Designing a minibinder against nuclear movement protein nudC

The surface of nudC that this binder covers has two parts. One is a helical stretch rich in methionine, with charged residues along its edges. The other is a group of loops that mix hydrophobic side chains with lysine and arginine. The binder, 78 residues long, lays its first helix across both.

Target sequence: MSADLDQNPSPADLAERERENKERKAREDAEQAQLPYKWTQTIRDVDVTAPIPANFKGRDLDVLLTKNKLRVAIKGQEPLIEGDFPHAIRVDESSWTLETTPTFPGKEISIHLDKVNKVEWWPHVVTTAPKIDVTKITPENSSLGDLDGETRAMVEKMMYDQRQKEMGGPSSDEQRKMDLLKKFQAEHPEMDFSNAKMG

Starting binder sequence: SLNLEKMSYKEQEKAMIQLVLGVKDLIKDFSDELTEEEKEEILKLVSDQDYEGLAEMLEELYEEHGDEEFENIIKFVQ

The predicted pose of the binder on its target:
């Protein structure tokens, strides 16, 4: 962000950025809405759903789910989804199911994909499909409030330490060390700590 | 790569969340192959933001296990 720190955008520049972002989002939404399936993701996984007519059973589906490829078709028909993943999956942690739904067309295939690369977002399910702008993703796991307590505490410590580093203040570990020294000094007032610096 | 000094606060938060979740998933995926000491050290390196140490340790584990999950985290922090 150093280039952004050197820039001083006008109100007109900010308004233009917002308009361009809105237009891009609308185009993305239109392209994604044309797909014969829907998908969502977290940093760890991808979930894909596609409608299936009620008269088909699992044996009527041609599903290929490999480390690098996905094919979903009703046997004898053109695929609903077919192509290479942008990144590898863990097949043994991935699966699909066919469920009855109350809405037309009556069934839905659900596909769960476990990513190998758990630190990267997917711009599409398969490389032949239109992309989304992954820099604009706000998934459920992208905020502290959505994390388990241990993970949240770790990230909060890391964020605090980074902020202190940027401001020139002590890290959480440095602060703890200073607090211990302070407590020791209070318990031993006869000792001279005049060479110690307190932050 | 993880260049926190060039990121906004929100970008830093997102990157740190991604890293911690990715490392916890790595530990889960290799739970039987990693010793408890290795698991603890990996988490300590992340928590302390010792990315050079983390990358070095994960490179050794990558040589042993050959799984690209290690390599992907190494690339993320470098």
């Amino acid at each position: 962000m150093s280039a952004d720190l050197d820039q001083n955008p006008s109100p007109a520049d900010l308004a233009e950025r917002e308009r361009e972002n809105k237009e891009r989002k609308a185009r993305e939404d239109a392209e994604q809405a044309q797909l014969p399936y829907k998908w969502t993701q977290t940093i760890r996984d991808v979930d894909v759903t596609a409608p299936i007519p009620a008269n088909f059973k699992g044996r009527d589906l041609d599903v290929l789910l490999t480390k690098n490829k996905l094919r979903v078709a009703i046997k004898g028909q053109e695929p609903l989804i077919e192509g290479d993943f942008p990144h590898a999956i863990r097949v043994d942690e991935s699966s699909w199911t066919l469920e009855t739904t109350p809405t037309f067309p009556g069934k839905e295939i659900s596909i769960h994909l476990d990513k190998v690369n758990k630190v990267e977002w997917w711009p599409h399910v398969v490389t032949t499909a239109p992309k989304i702008d992954v820099t604009k993703i706000t998934p459920e796991n992208s905020s502290l409030g959505d994390l388990d307590g241990e993970t949240r505490a770790m990230v909060e410590k890391m964020m605090y330490d980074q902020r202190q580093k940027e401001m020139g203040g002590p890290s959480s570990d440095e602060q703890r060390k200073m607090d211990l020294l302070k407590k020791f000094q209070a318990e031993h007032p006869e000792m001279d700590f005049s060479n110690a610096k307190m932050g | 790569s993880l260049n926190l000094e060039k990121m906004s606060y929100k970008e830093q938060e997102k990157a740190m969340i991604q890293l911690v979740l990715g490392v916890k998933d790595l530990i889960k995926d290799f739970s039987d192959e990693l010793t408890e000491e290795e698991k603890e050290e990996i988490l300590k390196l992340v928590s302390d933001q010792d990315y050079e140490g983390l990358a070095e340790m994960l490179e050794e584990l990558y040589e042993e296990h050959g799984d690209e999950e290690f390599e992907n985290i190494i690339k993320f922090v470098q």

All structures and binding effects here are computed estimates, which only experiments could confirm.

Replacements are always in the binder, and residues numbered above 78 always belong to the target. At the start, the binder's M16, I17, V20 and L21 form a hydrophobic strip against the target's I43, L147, M154, V155, M158 and M159. The binder's second helix also reaches M154 and M158, and its fourth helix meets the loops. Each step alters the running best, initially this starting design.

The first step makes D25N and F76V. In comparison to the running best, the binder carrying them shows a large predicted gain in affinity. N25 trades the aspartate's salt bridge to the target's R44 for a hydrogen bond and still lies against K118, while V76 keeps the contact with V119. New salt bridges join the binder's D29 to the target's R44, and the binder's E69 to K118. A neutral amide may let neighboring acids pair with these basic residues, although neither replacement is tested alone. Both are carried forward.

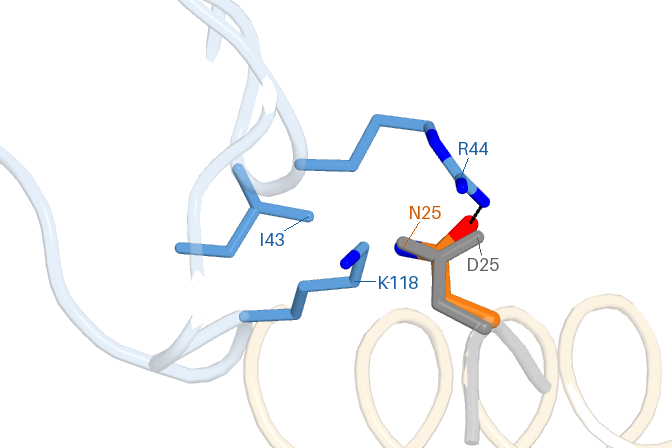
D25N beside the target's I43, R44 and K118, with the old side chain gray, the new one orange and target residues blue. Dashes in these pictures mark polar contacts in a single prediction; the description keeps to bonds found in a majority of the models.

The next step combines V20L, D29A, L43I and S47D. This variant's modelled binding underperforms the running best by a wide margin. L20 loses valine's contacts with V155 and M158, and A29 gives up salt bridges to the target's R44 and K118. The binder's I43 still meets M154 and D47 pairs with K157, but the pose shifts and the binder's Q18 loses its hydrogen bonds to V119 and W121. Leucine may be too long for this site, though the blame cannot be divided. The variant is dropped.

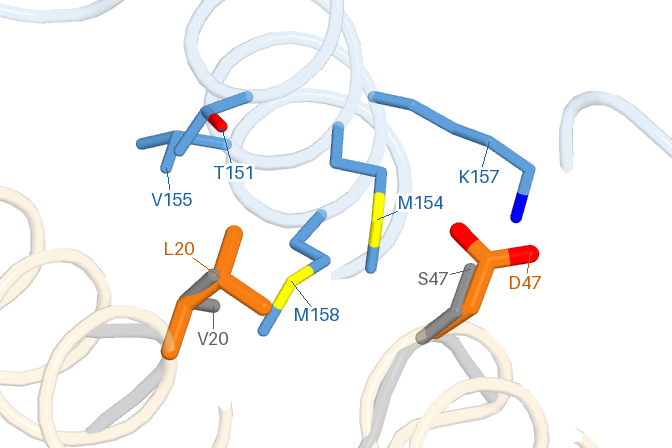
V20L and S47D near the target's M154, V155, K157 and M158, with the old binder laid onto the new pose.

With K14E and Y51R, predicted affinity decreases sharply, and neither is kept. K14 donates a hydrogen bond to the backbone of T135, which glutamate cannot do, and E14 only grazes S142. R51 loses the tyrosine's faint contact with M158. The binder's Q18 again loses its bond to V119, suggesting a wider disturbance along the loops.

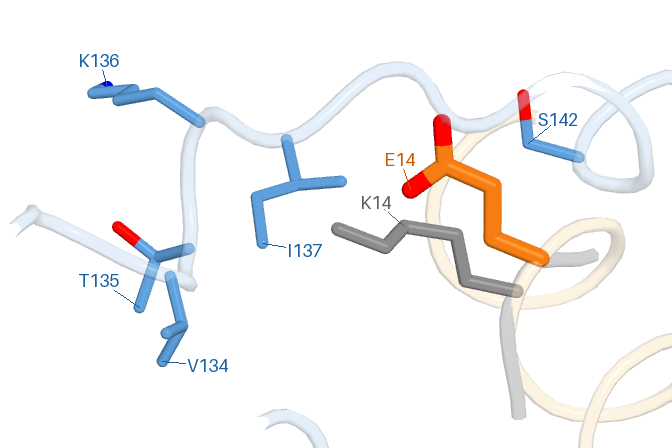
K14E with the target's V134, T135, K136, I137 and S142.

The variant with K14H, M16F, G22A and Q49G shows poorer predicted binding and is set aside. H14 rests against S142 without the bond to T135, and G49 loses the glutamine's packing and hydrogen bond at M158. F16 keeps methionine's partners and A22 settles against V119, but the binder's Q18 and L21 leave the target's I43. The losses plausibly outweigh the added contact.

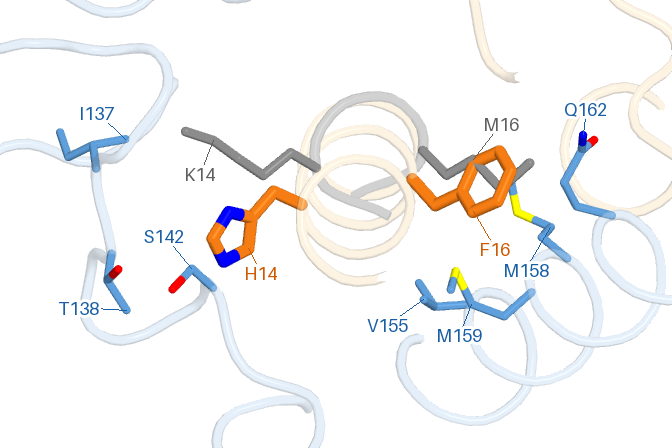
M16F and K14H near the target's I137, S142, M158, M159 and Q162.

Once L4Q, V20L, D29Q and Q49K are introduced, the binder is expected to bind far more weakly, and the running best stands. No reliable pose emerges, so the new contacts are unknown. The old residues touch Q162, the methionine-rich helix and the basic loops. As in the second step, V20L accompanies loss of the acid at binder position 29, so either could be responsible.

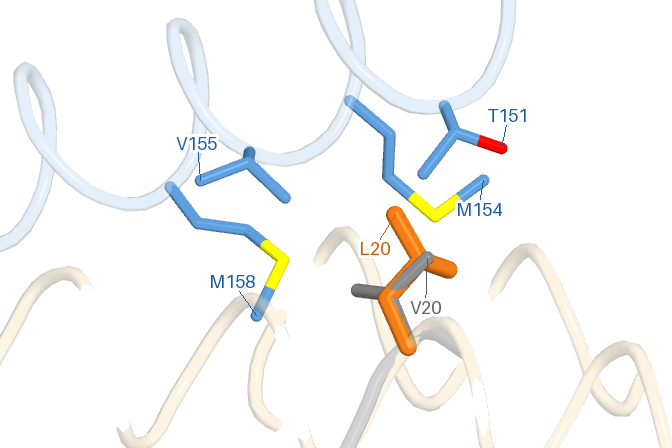
V20L near the target's T151, M154, V155 and M158, with the variant laid onto the earlier design's pose.

Following S47T, the complex shows essentially unchanged predicted binding. Serine touches M154 and hydrogen-bonds through its backbone to K157, whereas threonine simply leans on K157. The binder's V46 also leaves M158. These contacts seem to have some slack, and serine stays.

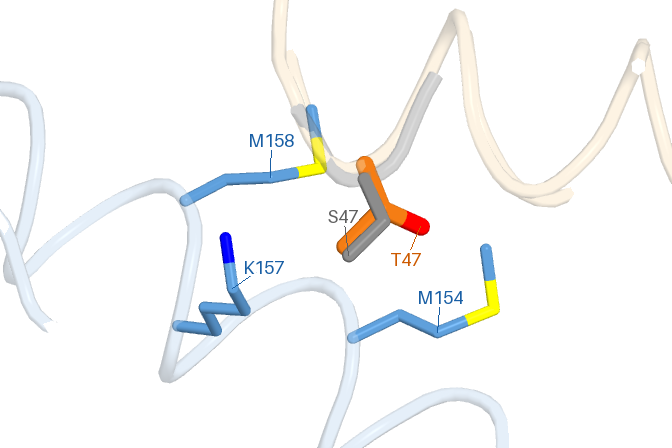
S47T with the target's M154, K157 and M158.

Next come L4I, M16A, Y51K and E68Q. Compared with the running best, this binder shows a large loss of computed affinity and is discarded. M16 fills the space against M158, M159 and Q162, while alanine hardly reaches that helix. I4 and K51 make no lasting contact, and Q68 loses the salt bridge to the target's K67. A hole in the hydrophobic strip is a likely cause, though not an isolated one.

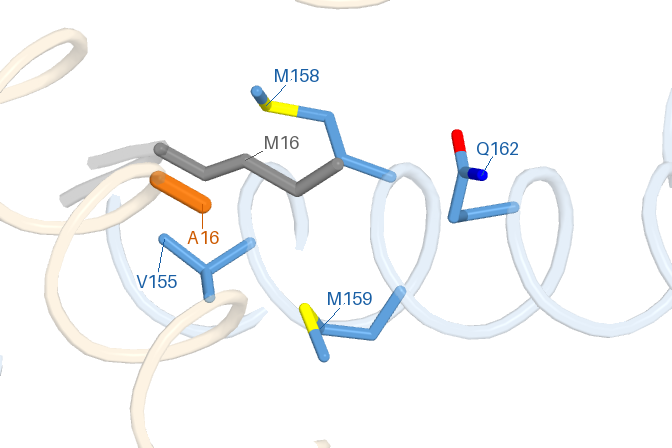
M16A with the target's V155, M158, M159 and Q162.

The N72H variant's predicted binding outperforms the running best. Asparagine only touches N117, but histidine lies against both V116 and N117 and hydrogen-bonds to the latter. The binder's E68 gives up its own contact with V116. The ring probably covers this loop better than a small amide does, and H72 is carried forward.

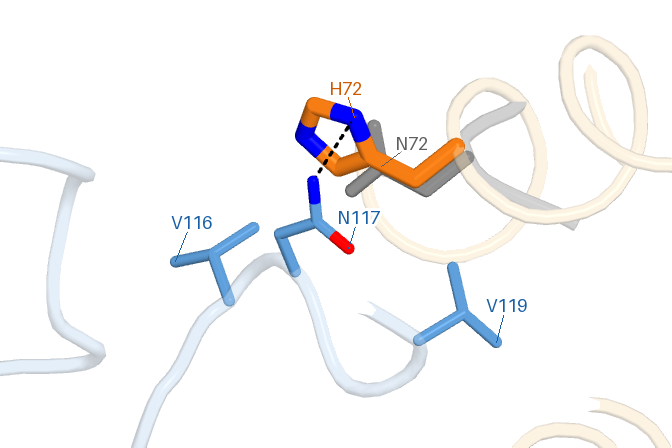
N72H with the target's V116, N117 and V119.

With E5Q, E13R, S47T and I73F, modelled affinity falls steeply, so the running best remains. R13 adds L144 to its contact with M159, Q5 stays marginal, and F73 loses a faint contact with V119. T47 gives up hydrogen bonding to K157, although this replacement was tolerated alone. More telling may be that the binder's L21 leaves the target's I43 and the binder's N25 loses its bond to the target's R44.

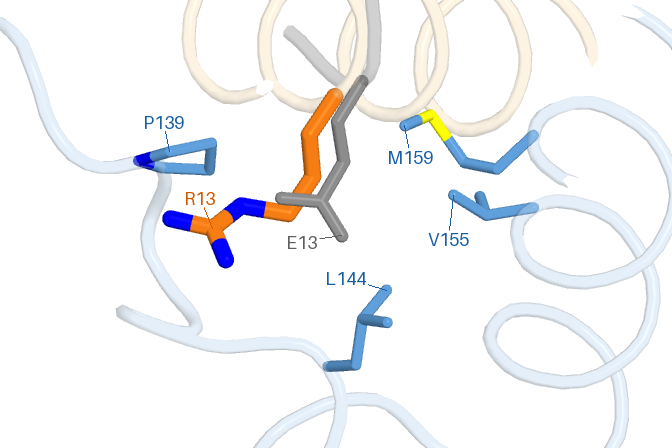
E13R with the target's P139, L144, V155 and M159.

The K24Q variant shows about the same predicted binding. Glutamine loses lysine's salt bridges to D148 and E150 but keeps the hydrogen bond to T151 and nestles against it. Salt bridges exposed to water often contribute little, which may apply here. K24 is retained.

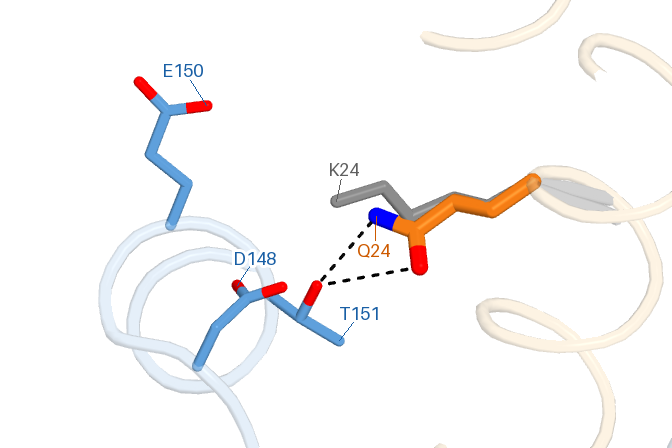
K24Q with the target's D148, E150 and T151.

Once M16I is introduced, the binder is predicted to be neither tighter nor weaker. Isoleucine keeps M158 and M159 and exchanges Q162 for V155. Hydrophobic bulk therefore seems to matter more here than exact shape. M16 stays.

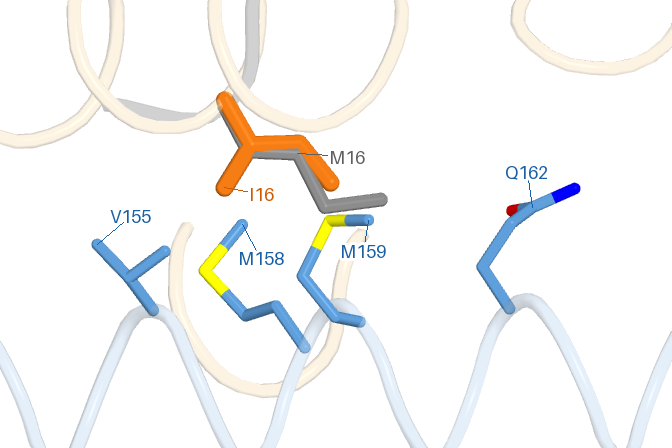
M16I with the target's V155, M158, M159 and Q162.

Following K14R, Q49L, E69Q and V76F, the complex shows improved binding in the model. R14 lies against T135, replacing lysine's hydrogen bonds to the V134 and I137 backbone. L49 loses a hydrogen bond to M158 but spreads across M158, D161 and Q162. Q69 swaps salt bridges with R90 and K118 for a hydrogen bond to R90, and F76 still meets V119. Leucine's broader packing is a plausible source of the gain, but the credit cannot be separated. All four are carried forward.

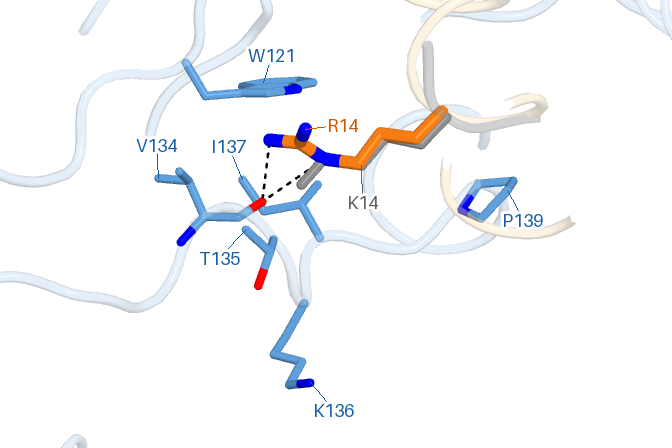
K14R with the target's W121, V134, T135, I137 and P139.

The following step pairs L21N with Q69S. Relative to the running best, this binder shows a large predicted loss of affinity and is not kept. L21 sits against the target's I43 and L147, which asparagine merely brushes. S69 loses the hydrogen bond to R90. A polar amide probably suits that hydrophobic patch poorly, though the shortened side chain at 69 may contribute.

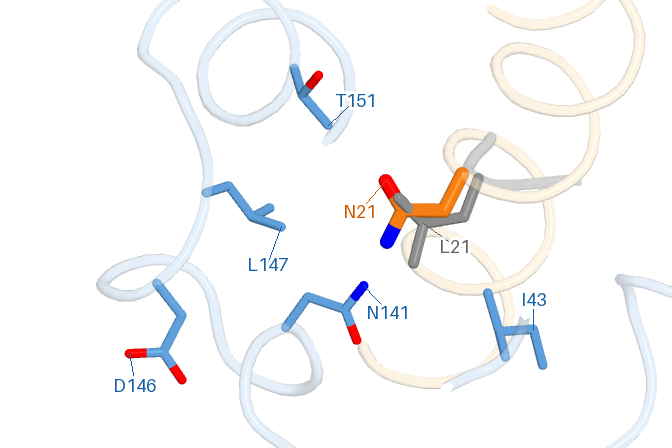
L21N with the target's I43, N141, L147 and T151.

With R14K, N25I, L49F and H72D, computed binding falls far short of the running best, which stands. I25 cannot hydrogen-bond to the target's R44, D72 loses V116 and the bond to N117, and K14 only skims T135. F49 keeps leucine's partners, but the binder's neighboring S47 and D48 lose bonds to K157, perhaps displaced by the larger ring.

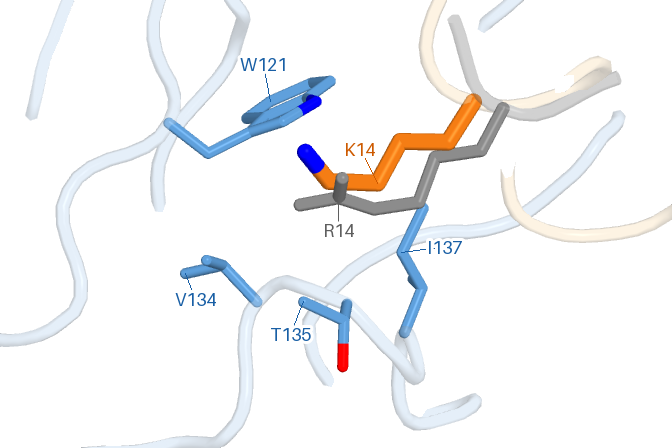
R14K with the target's W121, V134, T135 and I137.

With L4R, E5A, Y9A and H72L, predicted affinity is maintained. R4 and A5 make no steady contact, and A9 nearly leaves M159, suggesting that the binder's N-terminal end contributes little. L72 covers V116 and N117 without histidine's hydrogen bond, so coverage may be what counts there. The running best is unchanged.

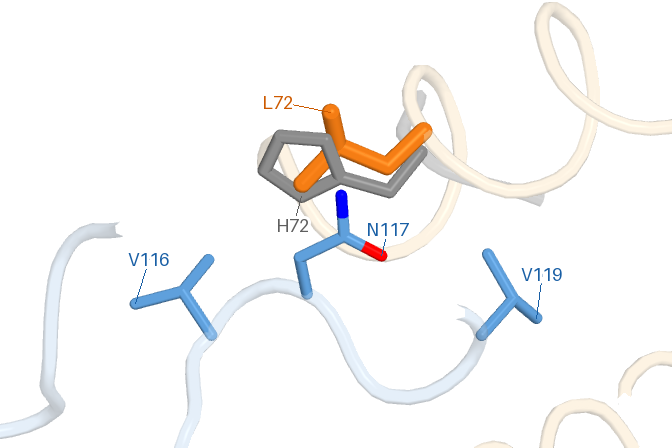
H72L with the target's V116, N117 and V119.

The variant with E13A and G22R shows much poorer predicted binding and is dropped. A13 still touches M159. Glycine scarcely contacts the target, whereas R22 reaches V119 and forms a salt bridge with E120. Yet the binder's N25 loses its hold on the target's R44 and K118, so arginine may crowd this basic loop region.

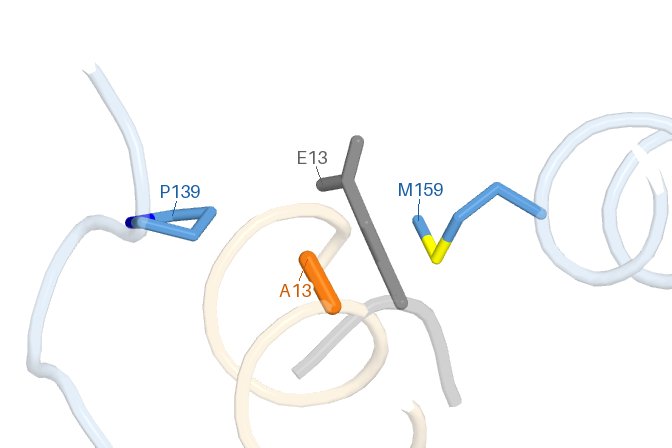
E13A with the target's P139 and M159.

Once E13F is introduced, the binder is expected to bind about as tightly as before. Phenylalanine adds P139 and V155 to the contact with M159, and the contacts do not explain why this brings no gain. E13 stays.

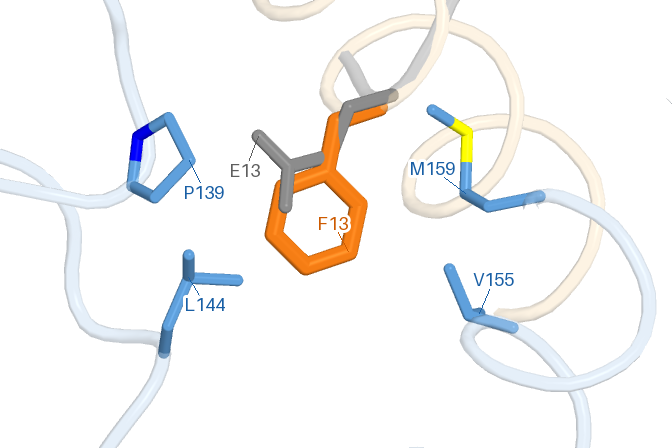
E13F with the target's P139, L144, V155 and M159.

Following N25D and H72N, which restore two starting residues, the complex shows severely impaired predicted binding. D25 regains its salt bridge to the target's R44, but the binder's D29 loses K118. N72 hydrogen-bonds to the V116 backbone yet lacks histidine's packing against that residue. This agrees with the earlier gains at both positions, and neither reversal is kept.

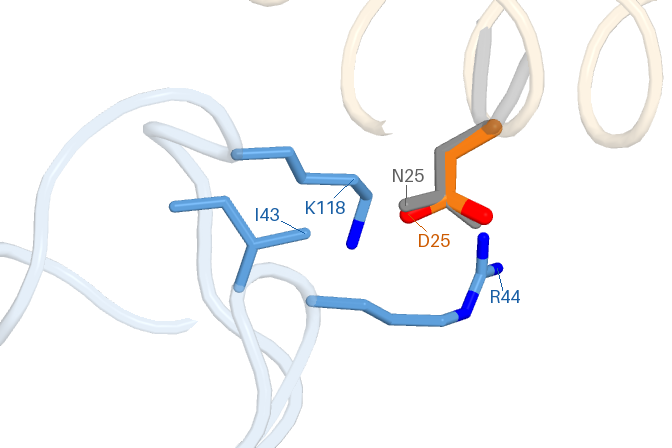
N25D with the target's I43, R44 and K118.

The best design overall comes from the twelfth step and is predicted to bind far better than the start, with a confidently modelled interface. It carries K14R, D25N, Q49L, E69Q and N72H, with position 76 back to phenylalanine.

Final binder sequence: SLNLEKMSYKEQERAMIQLVLGVKNLIKDFSDELTEEEKEEILKLVSDLDYEGLAEMLEELYEEHGDEQFEHIIKFVQ

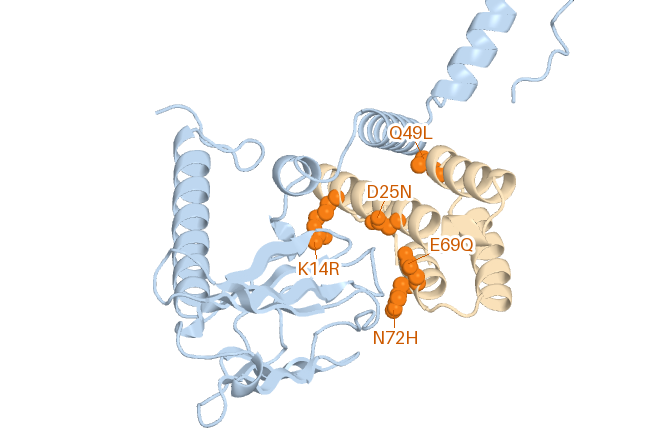
The final complex, with the target pale blue, the binder pale orange and side chains that differ from the start as orange spheres.

For this target, the predictions favor a hydrophobic strip on the binder's first helix: methionine or isoleucine at 16 against M158 and M159, isoleucine at 17, valine at 20, and leucine at 21 against the target's I43 and L147. Leucine at binder position 49 extends that surface. Facing the target's R44 and K118, they favor neutral asparagine at 25 beside aspartate at 29. Position 72 is best served by a side chain that covers V116 and N117, such as histidine, and the favored designs keep a basic residue at 14. Binder positions 13, 24 and 47 each tolerate a single replacement without benefit.

The predictions argue against alanine at 16, leucine at 20, a polar residue at 21, arginine at 22, or an acid at 14, 25 or 72, although each of these is seen only alongside other changes. A new salt bridge does not appear to make up for disturbed packing or lost hydrogen bonds nearby.